# Mutating a nanobody against ribonuclease P protein

The target was the ribonuclease P protein component from Actinomycetota.

Target sequence: MAGPGEGNPSRPRRKRRRLSRSGEFDKVYREGKSHASRHLVVYSFPRTGDGEEPRLGISVGRKVGGAVDRNRVKRLLREAFWATVGELPTGYDFVIVARPAAGALAAEEGERGIATALAEVLEGAGLAGGAPS

Starting nanobody, numbered sequentially along the chain: EVQLVESGGGLVQPGGSLRLSCVGSGRDFFYYYMGWYRQAPGQEPEFLARISLAGRTNYADSVKGRFTISRDLAKSTVYLQMDYLKPEDTAVYYCNALLRGRGLEAWGQGTQVTVSS

Nothing was measured in a lab, so every structure and every effect described here is a computer prediction.

## G101N

G101N, in CDR3, was predicted to be deleterious relative to the starting nanobody. The backbone of Gly101 had hydrogen-bonded to target Glu87. The mutant could not be placed reliably on the target, but a side chain here may have disfavored the loop shape behind that bond.

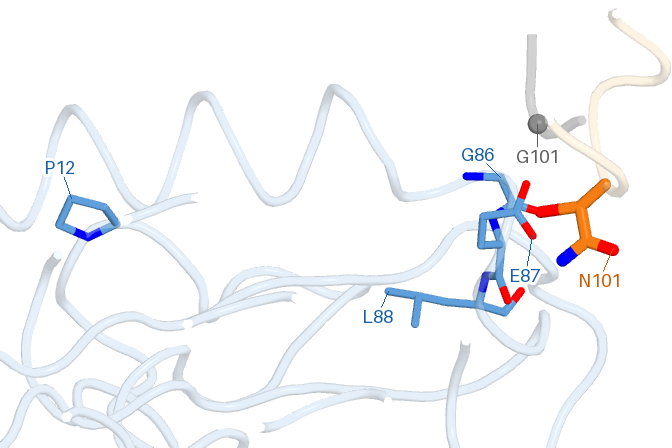
G101N near target Gly86 and Glu87, with the old residue in gray, the new one in orange and target residues in blue. Each close-up shows one of several predicted models, with close polar atoms joined by dashes; a bond that most other predictions lack is treated as absent in the text.

## R100L+G101A

The CDR3 pair R100L+G101A was expected to hurt badly. Arg100 had formed a salt bridge with target Glu87 and rested against target Pro132, and both mutated positions had made backbone hydrogen bonds to Glu87. No dependable binding mode emerged. Leucine cannot form a salt bridge, though this design did not separate the two mutations.

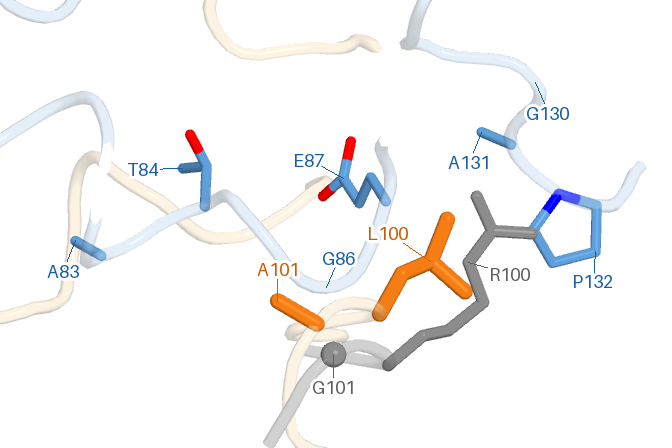
R100L+G101A beside target Glu87 and Pro132.

## L53Y

L53Y gave a much poorer predicted binder. Leu53, in CDR2, had sat against Ala115, Thr116 and Ala119 on a target helix. The mutant's placement was uncertain, but a tyrosine ring was plausibly too bulky for this close approach.

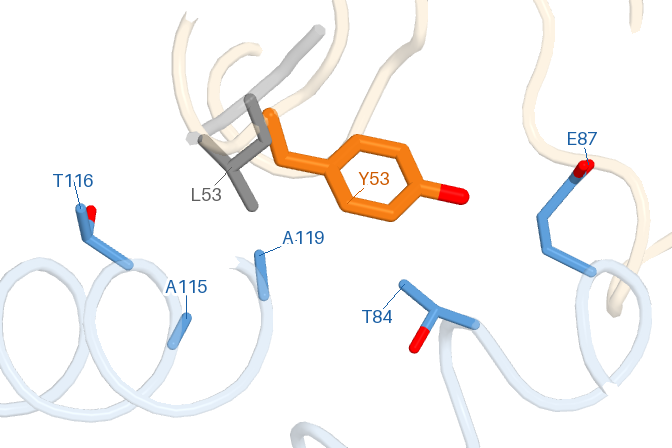
L53Y facing target Ala115, Thr116 and Ala119.

## S52D

S52D was predicted to destabilize the complex severely. The serine, in CDR2, had hydrogen-bonded to target Glu123, and no clear arrangement was found without it. Aspartate probably replaced a hydrogen-bond donor with a charge that repelled the glutamate.

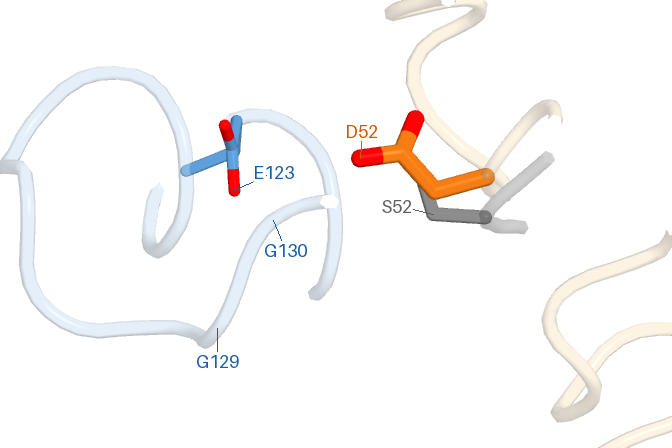
S52D near target Glu123, Gly129 and Gly130.

## R100Y

R100Y was expected to hurt. It removed the positive charge that had paired with target Glu87, a likely cause of the decline, although the tyrosine's own contacts could not be assigned.

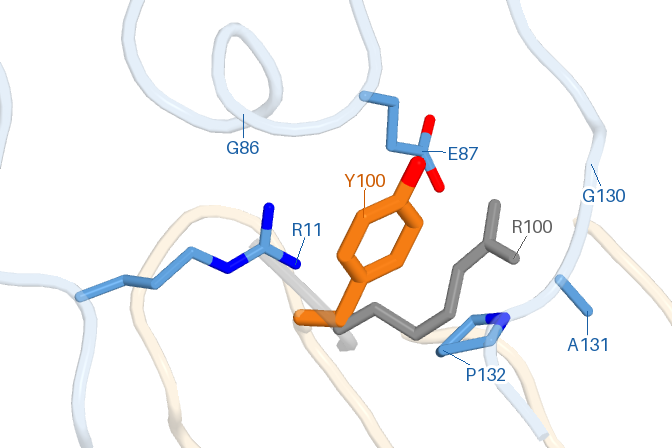
R100Y with target Glu87 and Pro132.

## Y31S+R56P

Together, Y31S+R56P were predicted to be strongly deleterious. Tyr31, in CDR1, had covered target Ala80, Ala83, Thr84 and Ala115, while Arg56, in CDR2, had only grazed target Glu123 and Gly129. The new complex was too uncertain to interpret. Serine may have left the patch uncovered, proline may have distorted CDR2, or both.

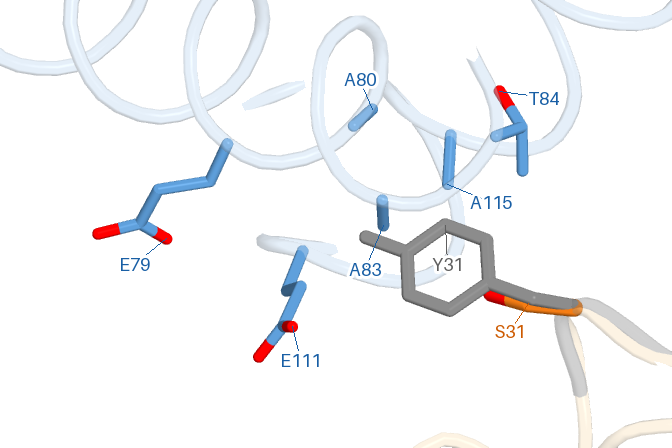
Y31S laid onto the earlier design's pose, near target Ala80, Ala83, Thr84 and Ala115.

## Y31M

Y31M was predicted to be neutral, so the starting nanobody remained the current lead. Methionine only brushed the alanines that tyrosine had covered, and the binder shifted. Its Tyr33 lost target Gly129 and its Leu73 lost target Arg112. In possible compensation, binder Phe47 met target Pro132, and binder Arg50 gained a salt bridge to target Glu87 and a hydrogen bond to the target's Gly130 backbone.

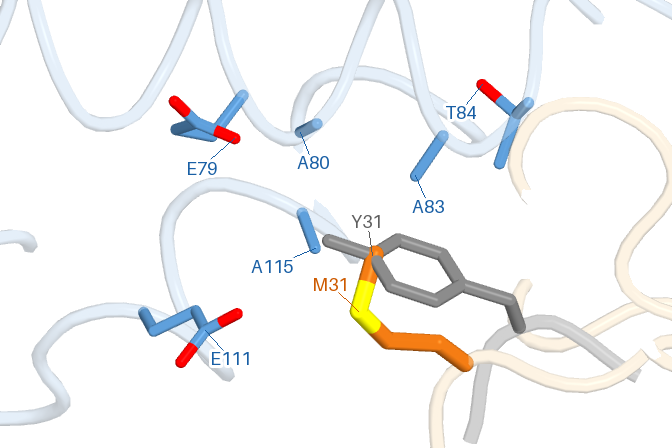
Y31M near target Ala80, Ala83, Glu111 and Ala115.

## L53A

With L53A, the nanobody was a poorer predicted binder. Alanine scarcely reached the helix that leucine had leaned on. The binder moved, and although its Tyr33 gained a hydrogen bond to target Glu87, its Arg100 and Gly101 lost their bonds to that residue. Leucine's size may therefore have helped to position distant CDR3.

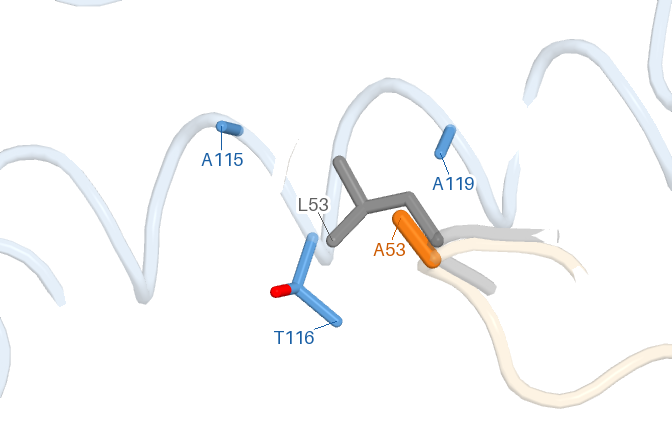
L53A opposite target Ala115, Thr116 and Ala119.

## G101Y

G101Y was expected to hurt greatly. Glycine's backbone had bonded to target Glu87, whereas the tyrosine variant had no trustworthy placement. As with asparagine, the loop may have lacked the room or flexibility for a side chain.

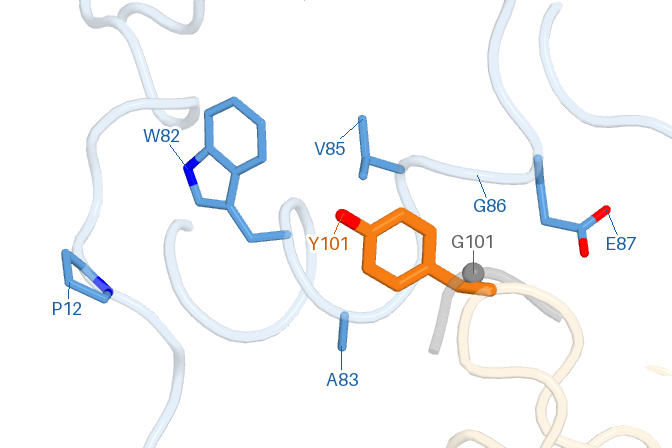
G101Y near target Trp82, Ala83 and Glu87.

## D28L

D28L was predicted to be beneficial and became the current lead. Asp28, in CDR1, had made no consistent target contact, while leucine lightly touched target Ala83. Binder Arg102 gained a hydrogen bond to that alanine's backbone, though binder Tyr33 lost contact with target Glu87 and Gly129. So light a touch hardly explained the gain, and removing a negative charge near an acidic surface may have contributed.

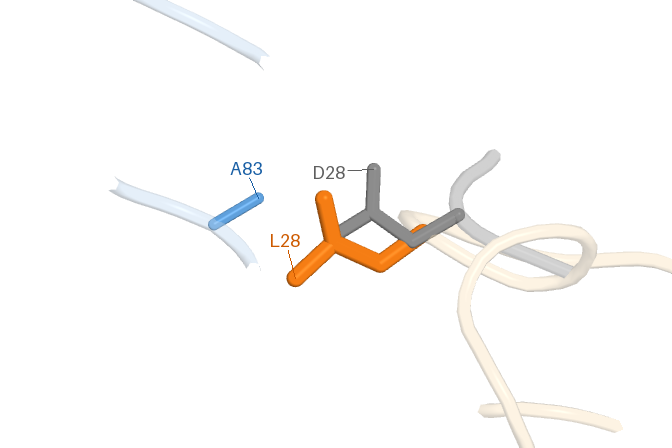
D28L beside target Ala83.

## R100Y on the D28L background

Adding R100Y to the current lead was predicted to be deleterious. Tyrosine lay against target Glu87 and Pro132 but lacked arginine's salt bridge and backbone hydrogen bond to Glu87. Binder Tyr33 regained its bond to target Gly129 while losing Pro132. Aromatic packing apparently could not replace the charge pair.

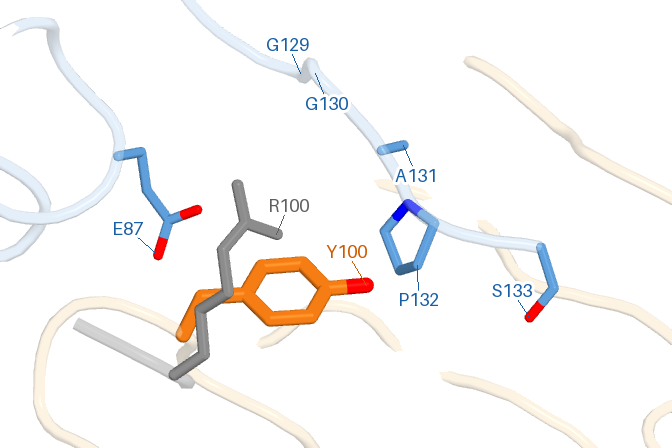
R100Y near target Glu87, Ala131 and Pro132.

## Y33I+G101R

Y33I+G101R produced a far poorer predicted binder. In the current lead, Tyr33 of CDR1 had rested on target Pro132 and Gly101 had bonded to target Glu87. No reliable complex was obtained, and either the lost ring or the lost glycine could have been responsible.

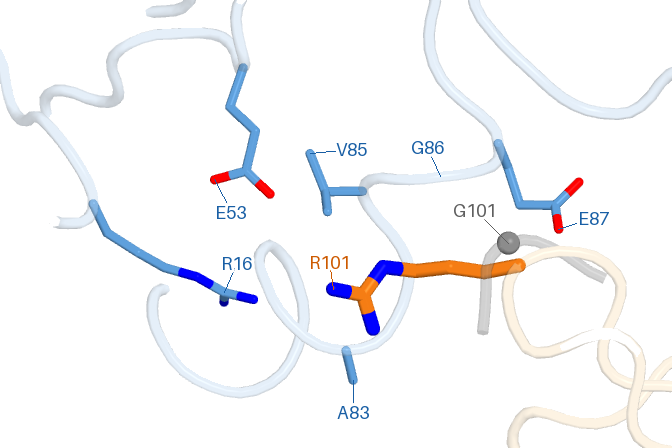
G101R near target Ala83, Gly86 and Glu87.

## L53F

L53F was predicted to destabilize the complex sharply. Leucine's fit against target Ala115, Thr116 and Ala119 gave way to an unresolved binding mode. Since phenylalanine fared like tyrosine, the ring itself seemed a likelier problem than the hydroxyl.

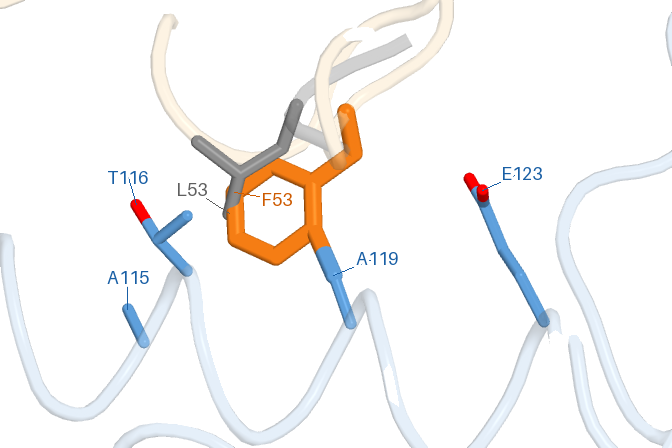
L53F facing target Ala115, Thr116 and Ala119.

## L99E

L99E, in CDR3, was expected to hurt severely. Leucine had made only glancing contact with target Ala83 and Glu87, so there was little packing to lose. The glutamate could not be located with confidence, but repulsion from Glu87 was a reasonable explanation.

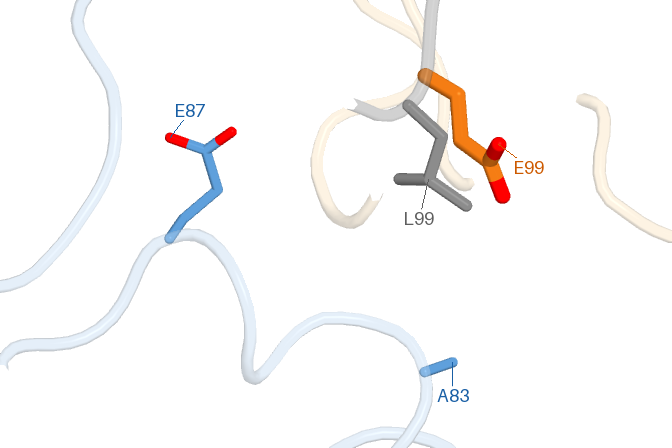
L99E beside target Ala83 and Glu87.

## R56N

R56N was expected to help, and it joined D28L in the current lead. Arginine had simply lain against target Glu123, whereas asparagine hydrogen-bonded to it. Binder Arg50 and Asn58 also gained contacts with target Ala131, and binder Tyr33 returned to target Glu87. A short amide in a suitable orientation seemed more useful here than a long, charged side chain with no salt bridge.

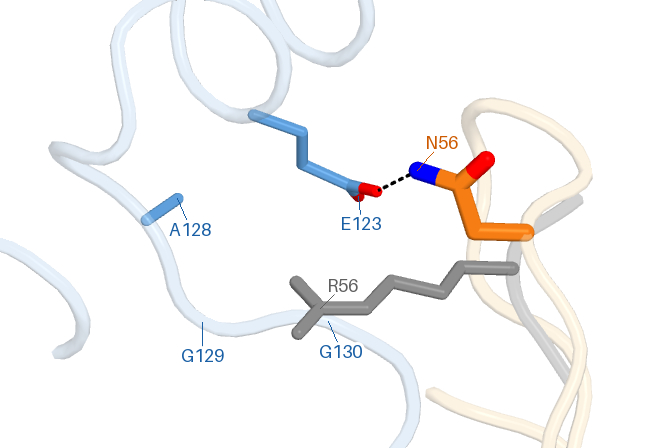
R56N near target Glu123, Ala128 and Gly129.

## R50Y+L99R

R50Y+L99R made a better predicted binder, and both mutations were carried into the current lead. Arg50, in CDR2, had contacted target Ala131 and bonded to the backbone of target Pro132, while tyrosine only skimmed target Gly129 to Ala131. Arg99, like the leucine before it, grazed target Ala83.

The added contacts lay elsewhere. Binder Tyr31 reached target Glu111, and binder Tyr33 hydrogen-bonded to target Glu87 and settled against target Gly129. Some packing was lost, including that of binder Leu53 with target Ala115. The pair may have reseated neighboring residues, and Arg99 may have suited the acidic surroundings, but neither mutation was tested alone.

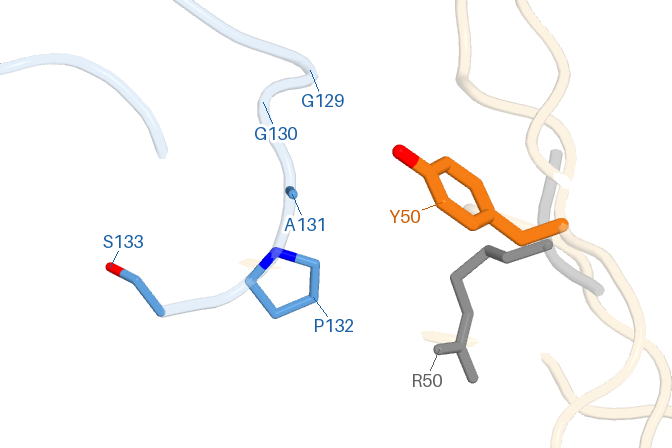
R50Y alongside target Gly129, Gly130, Ala131 and Pro132.

## Y33D

Y33D was predicted to be highly deleterious. In the current lead, Tyr33 had both touched and hydrogen-bonded to target Glu87 and Gly129. The mutant had no convincing placement, probably because aspartate was too short to link them and carried the same charge as Glu87.

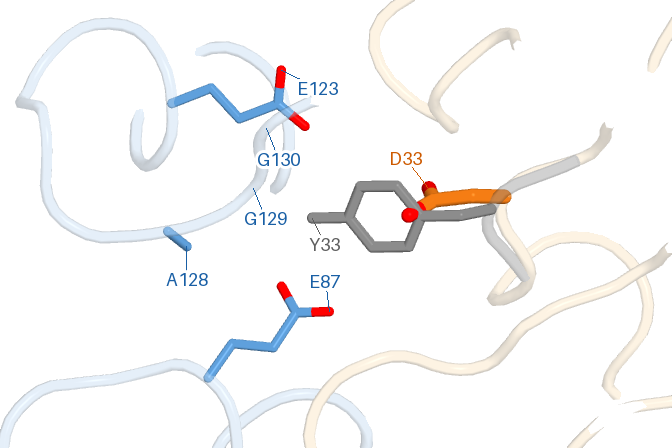
Y33D near target Glu87, Glu123 and Gly129.

## Y31V

Y31V was predicted to destabilize the complex. Tyrosine had covered target Ala80, Ala83, Thr84 and Ala115 and bonded to target Glu111, while valine kept no lasting contact. The binder shifted, with its Arg27 and Phe29 engaging Glu111 in place of its Phe30, and its Tyr33 lost the bond to target Glu87. Valine probably lacked the reach that methionine had partly preserved.

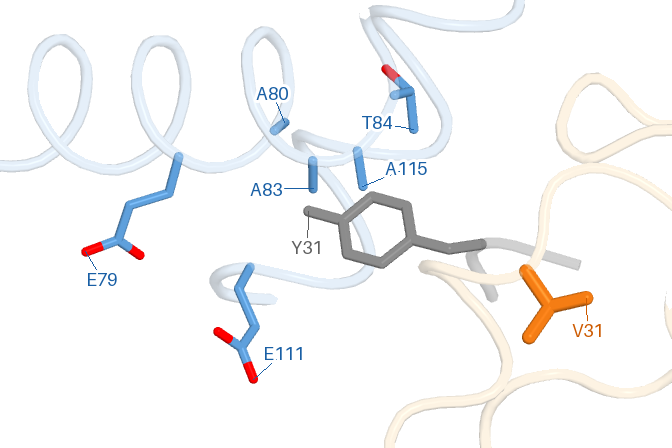
Y31V near target Ala80, Ala83, Thr84 and Glu111.

## The final design and what the predictions favored

The best design overall was D28L+R50Y+R56N+L99R, a far better predicted binder than the start, with a confidently modelled interface.

Final sequence: EVQLVESGGGLVQPGGSLRLSCVGSGRLFFYYYMGWYRQAPGQEPEFLAYISLAGNTNYADSVKGRFTISRDLAKSTVYLQMDYLKPEDTAVYYCNALRRGRGLEAWGQGTQVTVSS

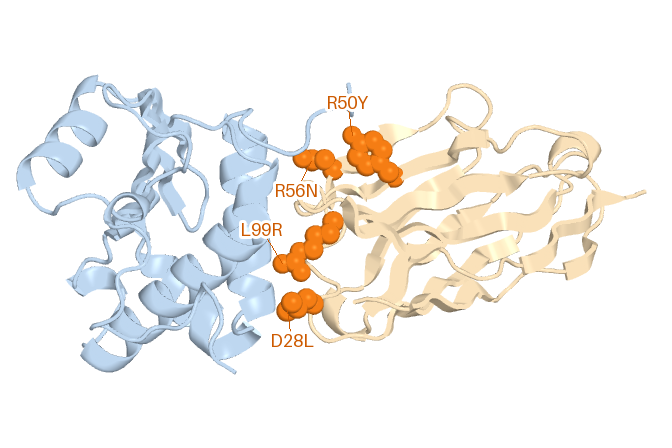
The whole final complex, with the target in pale blue, the binder in pale orange and the mutated side chains as orange spheres.

The predictions favored a binder that covered the target's small helical side chains and offered polar partners to its glutamates. In CDR1, that meant a long side chain at position 31 over the alanine-rich patch, with tyrosine retained and methionine tolerated, and Tyr33 linking target Glu87 and Gly129. Binder Phe30 and Leu73 contacted target Arg112 but were never varied.

In CDR2, small polar Ser52 and Asn56 joined the backbones of Leu53 and Ala54 in hydrogen-bonding to target Glu123. Position 53 favored leucine over both alanine and aromatic rings. In CDR3, the preference was for Arg100, paired with target Glu87, followed by glycine. Binder Leu28 and the Tyr50 and Arg99 pair were favored despite little direct contact.

The mutations to avoid were those that put an acid at binder position 33, 52 or 99, a ring or alanine at 53, a short side chain at 31 or a larger residue at 101, and those that removed the charge at 100.